Scientist: The target is DUF6855 domain-containing protein, and the binder is a 91-residue minibinder. Here are the two starting sequences.
Target: MATAKAKDTPATKAKAASGDGSKAKPWKLKTPPGTSEYQMYRAADADPPAIVCIAGTTELRYHLSAIEDLHAMLKKHGDWMPLGSADEQKSAADGTVEAWGRSPKNPAKGWYGLKKGLRGRFGMYMPPLLEALGLAEVTHDAKNNRMRAI
Starting binder: SARERRERLMSKGDRKVAEAFLEAIIEAAAEGDEKEIYDIKVSLVNFLDKNGVDDDDEFYDKFAEFMKVIYEGGDEREIRRLLREMARLLQ

The predicted pose of the binder on its target:
């Protein structure tokens, strides 16, 4: 019998991505509570390179490096982290993914959000992408969701 | 070359639309409807973008101050002062 214990995480689903992340076949995602749908695609040729997020008629943009950087931070954190989604103009609670996504101490040295006025909600839209890519687990409660690296 | 002024040449009608979005944010805040506040803000930002208000425009500094007061439930006189300053910045 292997002495390594199975991790007590929900079964990691290697979800077939619902798209390939191109503009023609964007990732189709749901917010952490599962109440809203949105899409994301890579704009690697943008300056700076970006993840484009389309939520209804709203376009948000995040540094493309956010995928790698968020995953690395969560791996170093080694535990669940509350998401803490907040609009750009609203304060982000300390210790949340949202606060990290705008912190001067992260690898981007500030906001991963690129579109002034709409730089927030990092903690809403980025976590389901990492989940879909098999890089993180995300809870799907009505409120107060959390994530951790895989 | 003389620097071409990056003037946002919003018509009087377009400025009135922007101000209407700002008033709608105030109304949504009075109702405590944070989702509506965000949705209206998104519409305003998209409208300003289409009308040539650049990301580095001074308007956005004042708008950030206004939105912070809105989210914190600030004094109505301060909200109205910020509204007037933003209206001036859109001219």
């Amino acid at each position: 019998m292997a002495t390594a214990k199975a991790k007590d995480t929900p079964a990691t689903k290697a979800k077939a991505a619902s798209g390939d992340g191109s503009k023609a076949k964007p990732w189709k995602l749901k917010t952490p509570p599962g109440t809203s749908e949105y899409q994301m695609y890579r704009a690697a040729d943008a300056d700076p390179p970006a993840i484009v997020c389309i939520a209804g008629t709203t376009e948000l943009r995040y540094h493309l490096s956010a995928i790698e950087d968020l995953h690395a931070m969560l791996k170093k954190h080694g535990d669940w982290m509350p998401l803490g989604s907040a609009d750009e103009q609203k304060s982000a609670a300390d210790g949340t993914v949202e606060a990290w996504g705008r912190s001067p101490k992260n690898p981007a040295k500030g906001w991963y959000g690129l579109k002034k006025g709409l730089r927030g909600r990092f903690g809403m839209y980025m976590p389901p992408l990492l989940e879909a890519l098999g890089l993180a687990e995300v809870t799907h409660d009505a409120k107060n969701n959390r994530m951790r690296a895989i | 070359s003389a620097r071409e002024r990056r003037e946002r040449l919003m018509s009087k009608g377009d400025r009135k639309v922007a101000e209407a979005f700002l008033e709608a944010i105030i109304e949504a805040a009075a109702e405590g409807d944070e989702k509506e506040i965000y949705d209206i803000k998104v519409s305003l930002v998209n409208f300003l973008d289409k009308n040539g208000v650049d990301d580095d425009d001074e308007f956005y500094d004042k708008f950030a101050e206004f939105m912070k007061v809105i989210y914190e439930g600030g004094d109505e006189r301060e909200i109205r002062r910020l509204l007037r300053e933003m209206a001036r910045l859109l001219q």
How does the starting design sit?

Colleague: It lays helices 2 and 3 across a patch made mostly of target loops, with a strand and a helix at the edge. From helix 2, the binder's Glu34 forms a salt bridge with the target's Lys90, Tyr38 rests on Asp87 and Arg121, Lys41 pairs with Asp87, Val42 touches Thr58, Val45 meets Leu118, and Asn46 hydrogen-bonds to Lys115. Asp55, in the loop between the helices, lies against Lys116. From helix 3, Tyr60 covers Lys116, Met67 meets Gln89, and Tyr71 reaches Asp87, Gln89 and Lys90. All of this is computed: every structure and every outcome comes from a prediction model, and no experiment has confirmed any of it.

Scientist: Start with Y71E, in helix 3. What does the substitution do?

Colleague: The variant ranks worse, so the starting design remains the current lead. Tyr71 hydrogen-bonds to the target's Asp87 and also lies over Gln89 and Lys90. The model gives no reliable placement for Glu71. A likely reason is charge: glutamate brings a negative group towards Asp87 and gives up the aromatic ring.

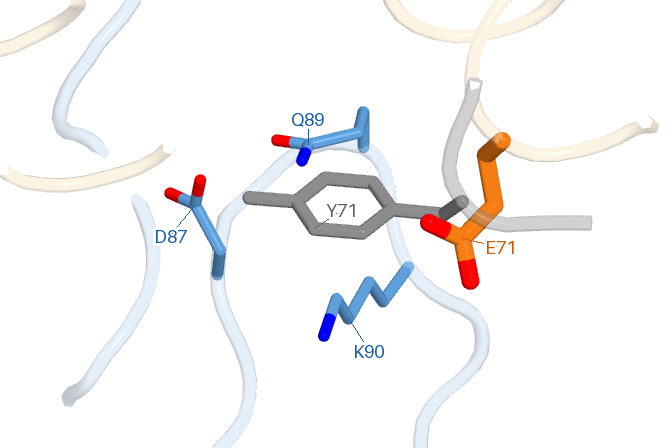
Close-up of Y71E, with the old side chain in gray, the new one in orange and the target's Asp87, Gln89 and Lys90 in blue. Only one of the repeated predictions is pictured each time, with dashes for its possible hydrogen bonds; a bond that most other predictions lack is treated as absent in the text.

Scientist: And M67Y, one turn earlier in the same helix?

Colleague: Predicted binding is reduced, and the lead stays as it is. Met67 rests against the target's Gln89, while the contacts of Tyr67 can't be read with confidence. Perhaps the bulkier, more rigid ring fits less easily here than methionine's flexible chain.

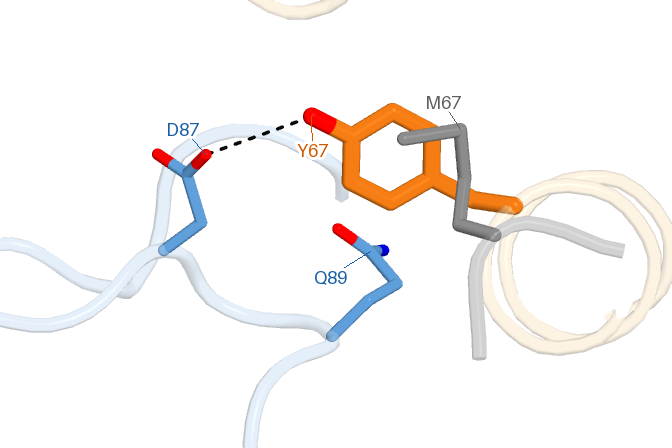
Close-up of M67Y beside the target's Asp87 and Gln89.

Scientist: Now helix 2, with V42T. The two side chains are close in size.

Colleague: It is less likely to bind, by the model, and is not kept. Val42 makes a nonpolar contact with Thr58, on a strand of the target. Threonine is more polar, which may weaken that contact, though its own pose is uncertain.

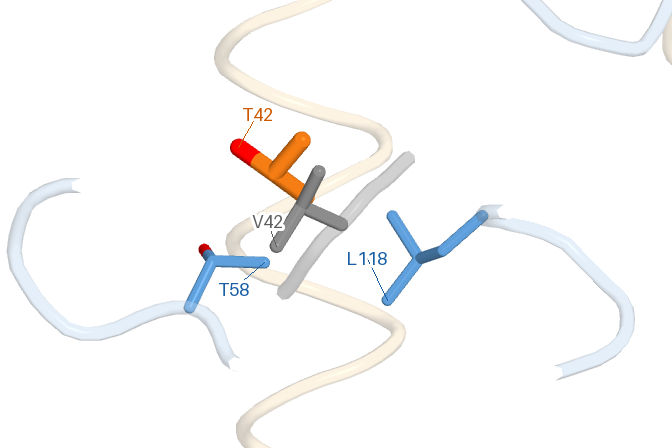
Close-up of V42T beside the target's Thr58 and Leu118.

Scientist: What about two substitutions together, Y38I and Y71I?

Colleague: This variant ranks far worse, and the lead is unchanged. Both tyrosines touch Asp87; Tyr38 also covers Arg121, and Tyr71 also covers Gln89 and Lys90. Isoleucine has neither an aromatic ring nor a hydroxyl, a plausible cost beside such polar neighbours. The pair can't say which loss matters more.

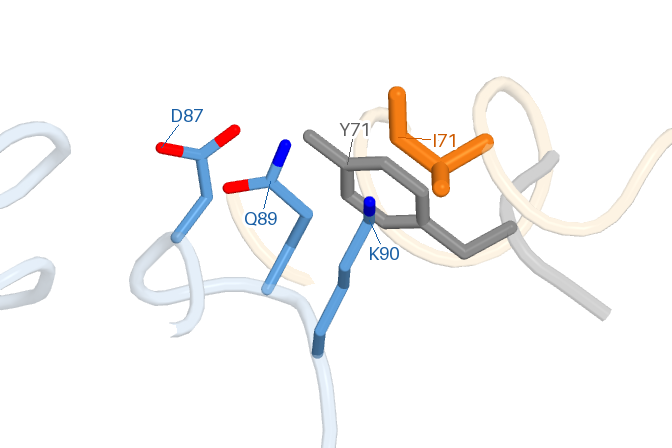
Close-up of Y71I beside the target's Asp87, Gln89 and Lys90.

Scientist: Next, K41P in helix 2 with A64S in helix 3.

Colleague: Affinity is expected to fall sharply, so neither is carried forward. Lys41 has a salt bridge with Asp87 and hydrogen bonds to Gln89 and to the backbone of Gly117. Proline can't offer that charge, and it tends to disrupt helices. Ala64 has only a faint contact with Gln89, but the two changes aren't separated.

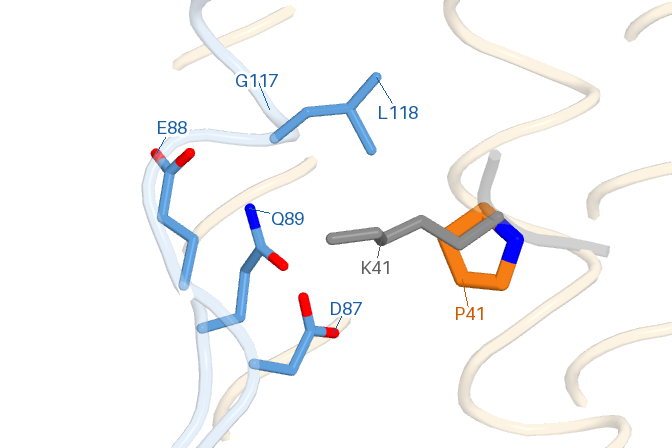
Close-up of K41P, laid onto the earlier design's pose, with the target's Asp87, Glu88, Gln89, Gly117 and Leu118.

Scientist: Y71E again, this time with its neighbour changed too, E72N?

Colleague: The pair is predicted to weaken binding, and the lead holds. Glu72 has no steady contact with the target, whereas Tyr71 has several. The result matches that of Y71E alone, so the same charge argument may apply, but what E72N adds is unknown.

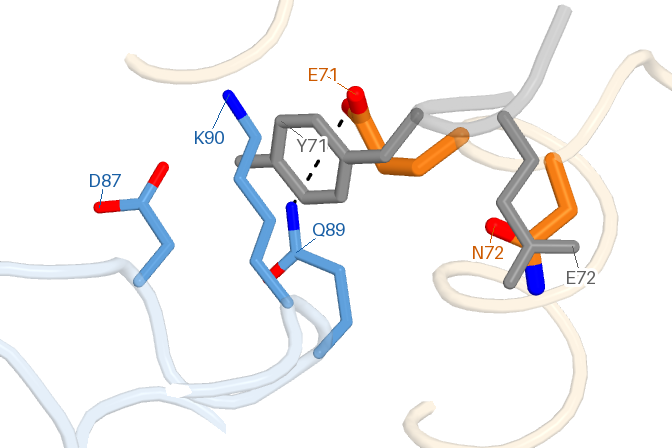
Close-up of Y71E and E72N beside the target's Asp87, Gln89 and Lys90.

Scientist: N46D with Y71Q?

Colleague: Much less likely to bind, by the model; the lead stays put. Asn46 hydrogen-bonds to the target's Lys115, and an aspartate there might be expected to suit a lysine. Glutamine at 71 is uncharged but lacks the ring, which may be part of the problem. Neither new side chain is placed reliably, so the blame can't be divided.

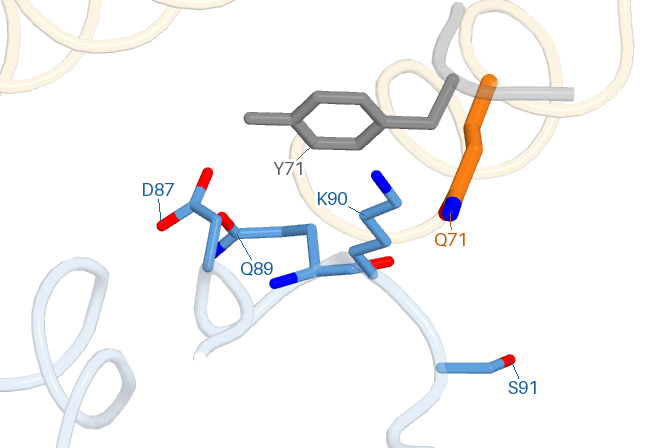
Close-up of Y71Q, laid onto the earlier design's pose, with the target's Asp87, Gln89, Lys90 and Ser91.

Scientist: V42Y with K68R, then, one change on each helix.

Colleague: This one ranks far worse and is dropped. Tyrosine is much larger than the valine that sits on Thr58, so crowding is a reasonable guess. Lys68 only grazes Gln89 and Ser91, and arginine keeps its positive charge. Still, the two effects come as one.

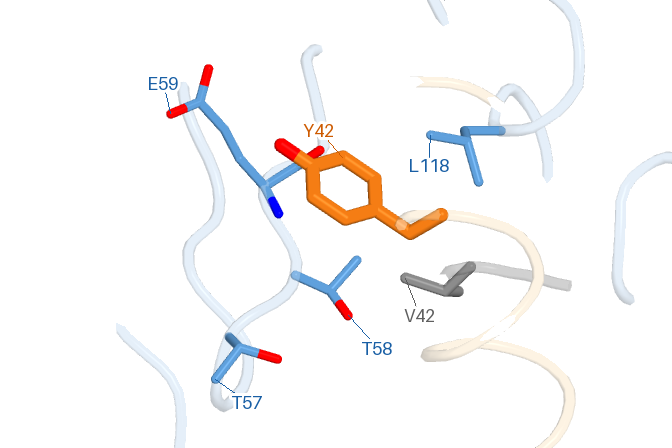
Close-up of V42Y beside the target's Thr57, Thr58, Glu59 and Leu118.

Scientist: Y60M, in helix 3?

Colleague: Predicted binding is improved, and Y60M becomes part of the current lead. Met60 still covers the target's Lys116, as Tyr60 does. The binder's Asp55 also gains a hydrogen bond to the backbone of Lys116. Methionine's slimmer, flexible chain may simply suit the long lysine better.

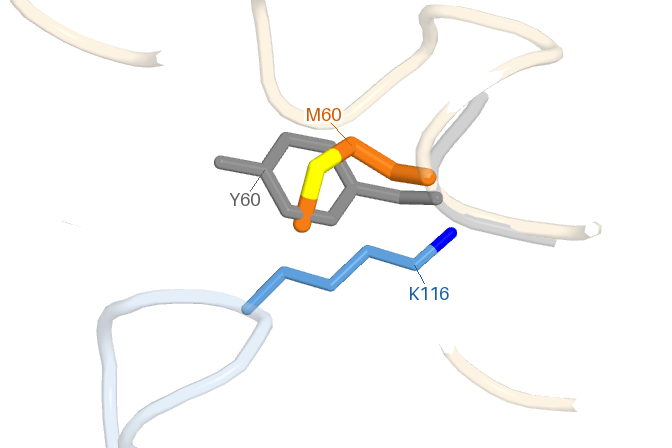
Close-up of Y60M beside the target's Lys116.

Scientist: On that new lead, what does Y38I do by itself?

Colleague: It is predicted to weaken binding severely, so Tyr38 stays. This isolates the position: isoleucine is costly here even with Tyr71 intact. Losing the aromatic, partly polar surface next to Asp87 and Arg121 is the likely cause, although the pose of Ile38 is unclear.

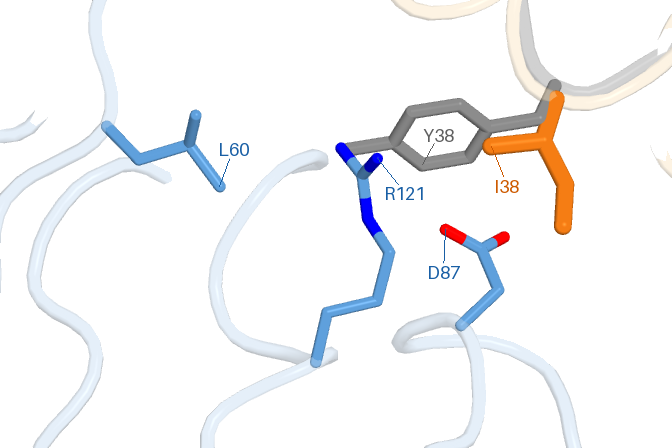
Close-up of Y38I beside the target's Leu60, Asp87 and Arg121.

Scientist: K41E, a reversal of charge?

Colleague: A large drop in the ranking, and the lead doesn't move. Lys41 pairs with the target's Asp87, so a glutamate would probably put like charges together. No contact of Glu41 is predicted with confidence.

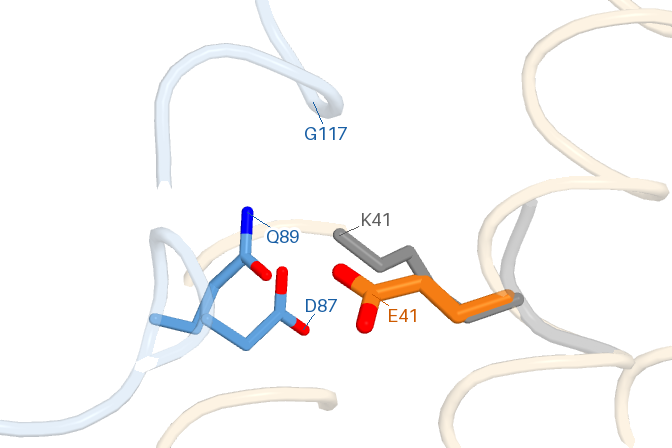
Close-up of K41E, laid onto the earlier design's pose, with the target's Asp87, Gln89 and Gly117.

Scientist: A64D, in helix 3?

Colleague: Far more likely to bind, by the model, so A64D joins Y60M in the lead. Ala64 barely reaches Gln89, while Asp64 hydrogen-bonds to it, and that polar match may help. It does so despite sitting near Glu88, which is also negative. Other contacts shift as well: Tyr38 now reaches Leu118, Lys68 rests on Gln89, and Asp57 forms a salt bridge with Lys116, while Asp55 and Asp61 lose theirs to that lysine.

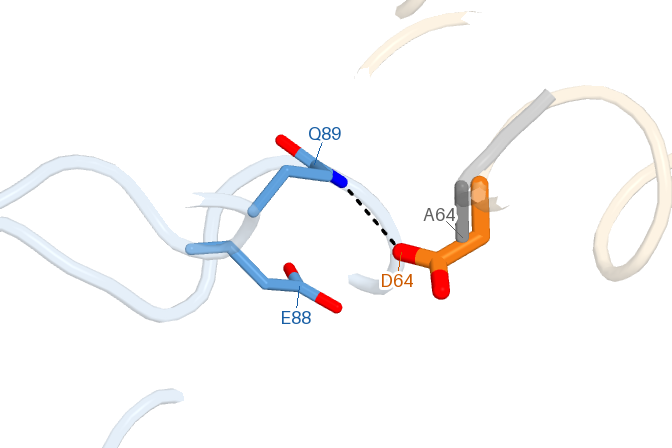
Close-up of A64D beside the target's Glu88 and Gln89.

Scientist: Y38E with V42H, on helix 2?

Colleague: Affinity is expected to be greatly reduced, and both are left out. Glu38 gains salt bridges with Lys90 and Arg121 but lies close to the like-charged Asp87. His42 hydrogen-bonds to Asp87 and gives up Thr58, and Asn46 loses Lys115. The new polar contacts apparently don't repay what is lost, though the pair hides each share.

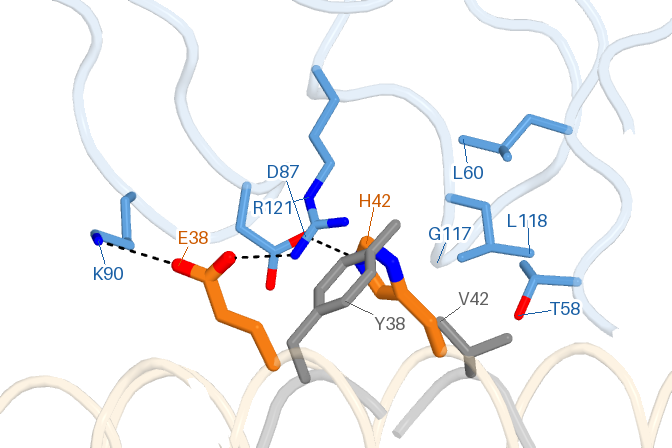
Close-up of Y38E and V42H beside the target's Thr58, Leu60, Asp87, Lys90, Gly117, Leu118 and Arg121.

Scientist: A29V in helix 1, with D64A returning position 64 to alanine?

Colleague: This variant ranks worse, so Asp64 is retained. The hydrogen bond to Gln89 disappears, as do the salt bridges from Glu34 to Lys90 and from Asp57 to Lys116. Position 29 has no steady contact with either side chain. The result fits a useful role for Asp64, without excluding an effect of A29V.

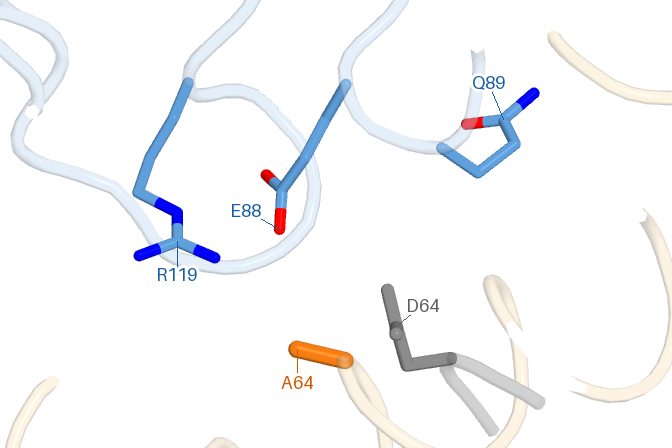
Close-up of D64A beside the target's Glu88, Gln89 and Arg119.

Scientist: R15E in helix 1, with N46G in helix 2?

Colleague: It ranks better, and both substitutions enter the lead. Position 15 doesn't touch the target before or after. Asn46 gives up its hydrogen bonds to Lys115 and the backbone of Thr57, and Gly46 only brushes Thr58. Meanwhile Lys41 spreads over Asp87 and Leu118, and the backbone of Val42 hydrogen-bonds to Thr58. Glycine usually loosens a helix, so the contacts don't fully explain the gain, nor show which change brings it.

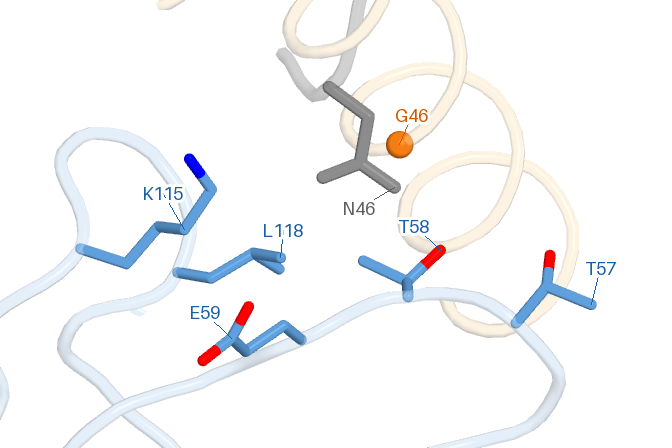
Close-up of N46G beside the target's Thr57, Thr58, Glu59, Lys115 and Leu118.

Scientist: K35D with Y38F?

Colleague: Predicted binding is reduced, and the lead stands. Asp35 gains a salt bridge with Arg121. Phe38 keeps Asp87, Arg121 and Tyr125 but loses Leu118, and Lys41 no longer rests on Asp87 or Leu118. Phenylalanine lacks the hydroxyl, which may matter in this polar setting, but K35D could equally be responsible.

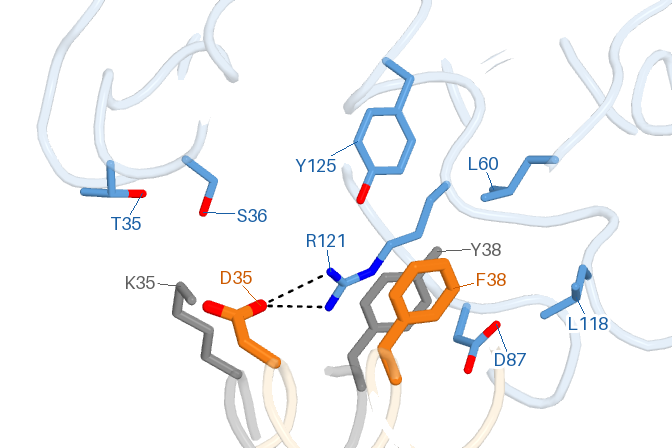
Close-up of K35D and Y38F beside the target's Thr35, Ser36, Leu60, Asp87, Leu118, Arg121 and Tyr125.

Scientist: Which design comes out on top?

Colleague: The one carrying Y60M, A64D, R15E and N46G. It ranks far better than the start, and its interface is predicted with confidence.
Final binder: SARERRERLMSKGDEKVAEAFLEAIIEAAAEGDEKEIYDIKVSLVGFLDKNGVDDDDEFMDKFDEFMKVIYEGGDEREIRRLLREMARLLQ

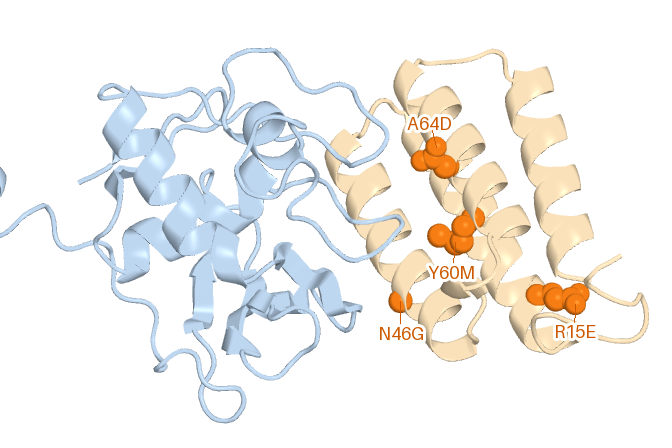
The whole final complex, with the target in pale blue, the binder in pale orange and the side chains that differ from the start as orange spheres.

Scientist: So what does this target want from a binder?

Colleague: The predictions favor two helices that match its charges and keep a few well-fitted side chains. On helix 2, position 41 wants lysine facing Asp87; glutamate alone is heavily penalized. Position 38 wants tyrosine: isoleucine alone is far worse, and phenylalanine and glutamate also do poorly, though in pairs. Position 42 favors valine, since threonine alone ranks worse, and tyrosine and histidine fail in company.

On helix 3, tyrosine suits position 71, where glutamate alone ranks worse. Methionine is preferred to tyrosine at both 60 and 67, against Lys116 and Gln89. Aspartate at 64 helps, by the model, beside Gln89.

Scientist: And the parts that are less settled?

Colleague: Glycine at 46 is accepted together with R15E, but its own effect is open. Acidic residues at 49, 54, 57 and 61 pair with the target's Lys115 or Lys116 in the final model, as Glu34 does with Lys90. Keeping them seems sensible, though none is tested by substitution here. What to avoid is negative charge at 41 or 71, near Asp87, and the loss of the tyrosine at 38. A new salt bridge isn't enough by itself: two of the variants that rank worse gain one.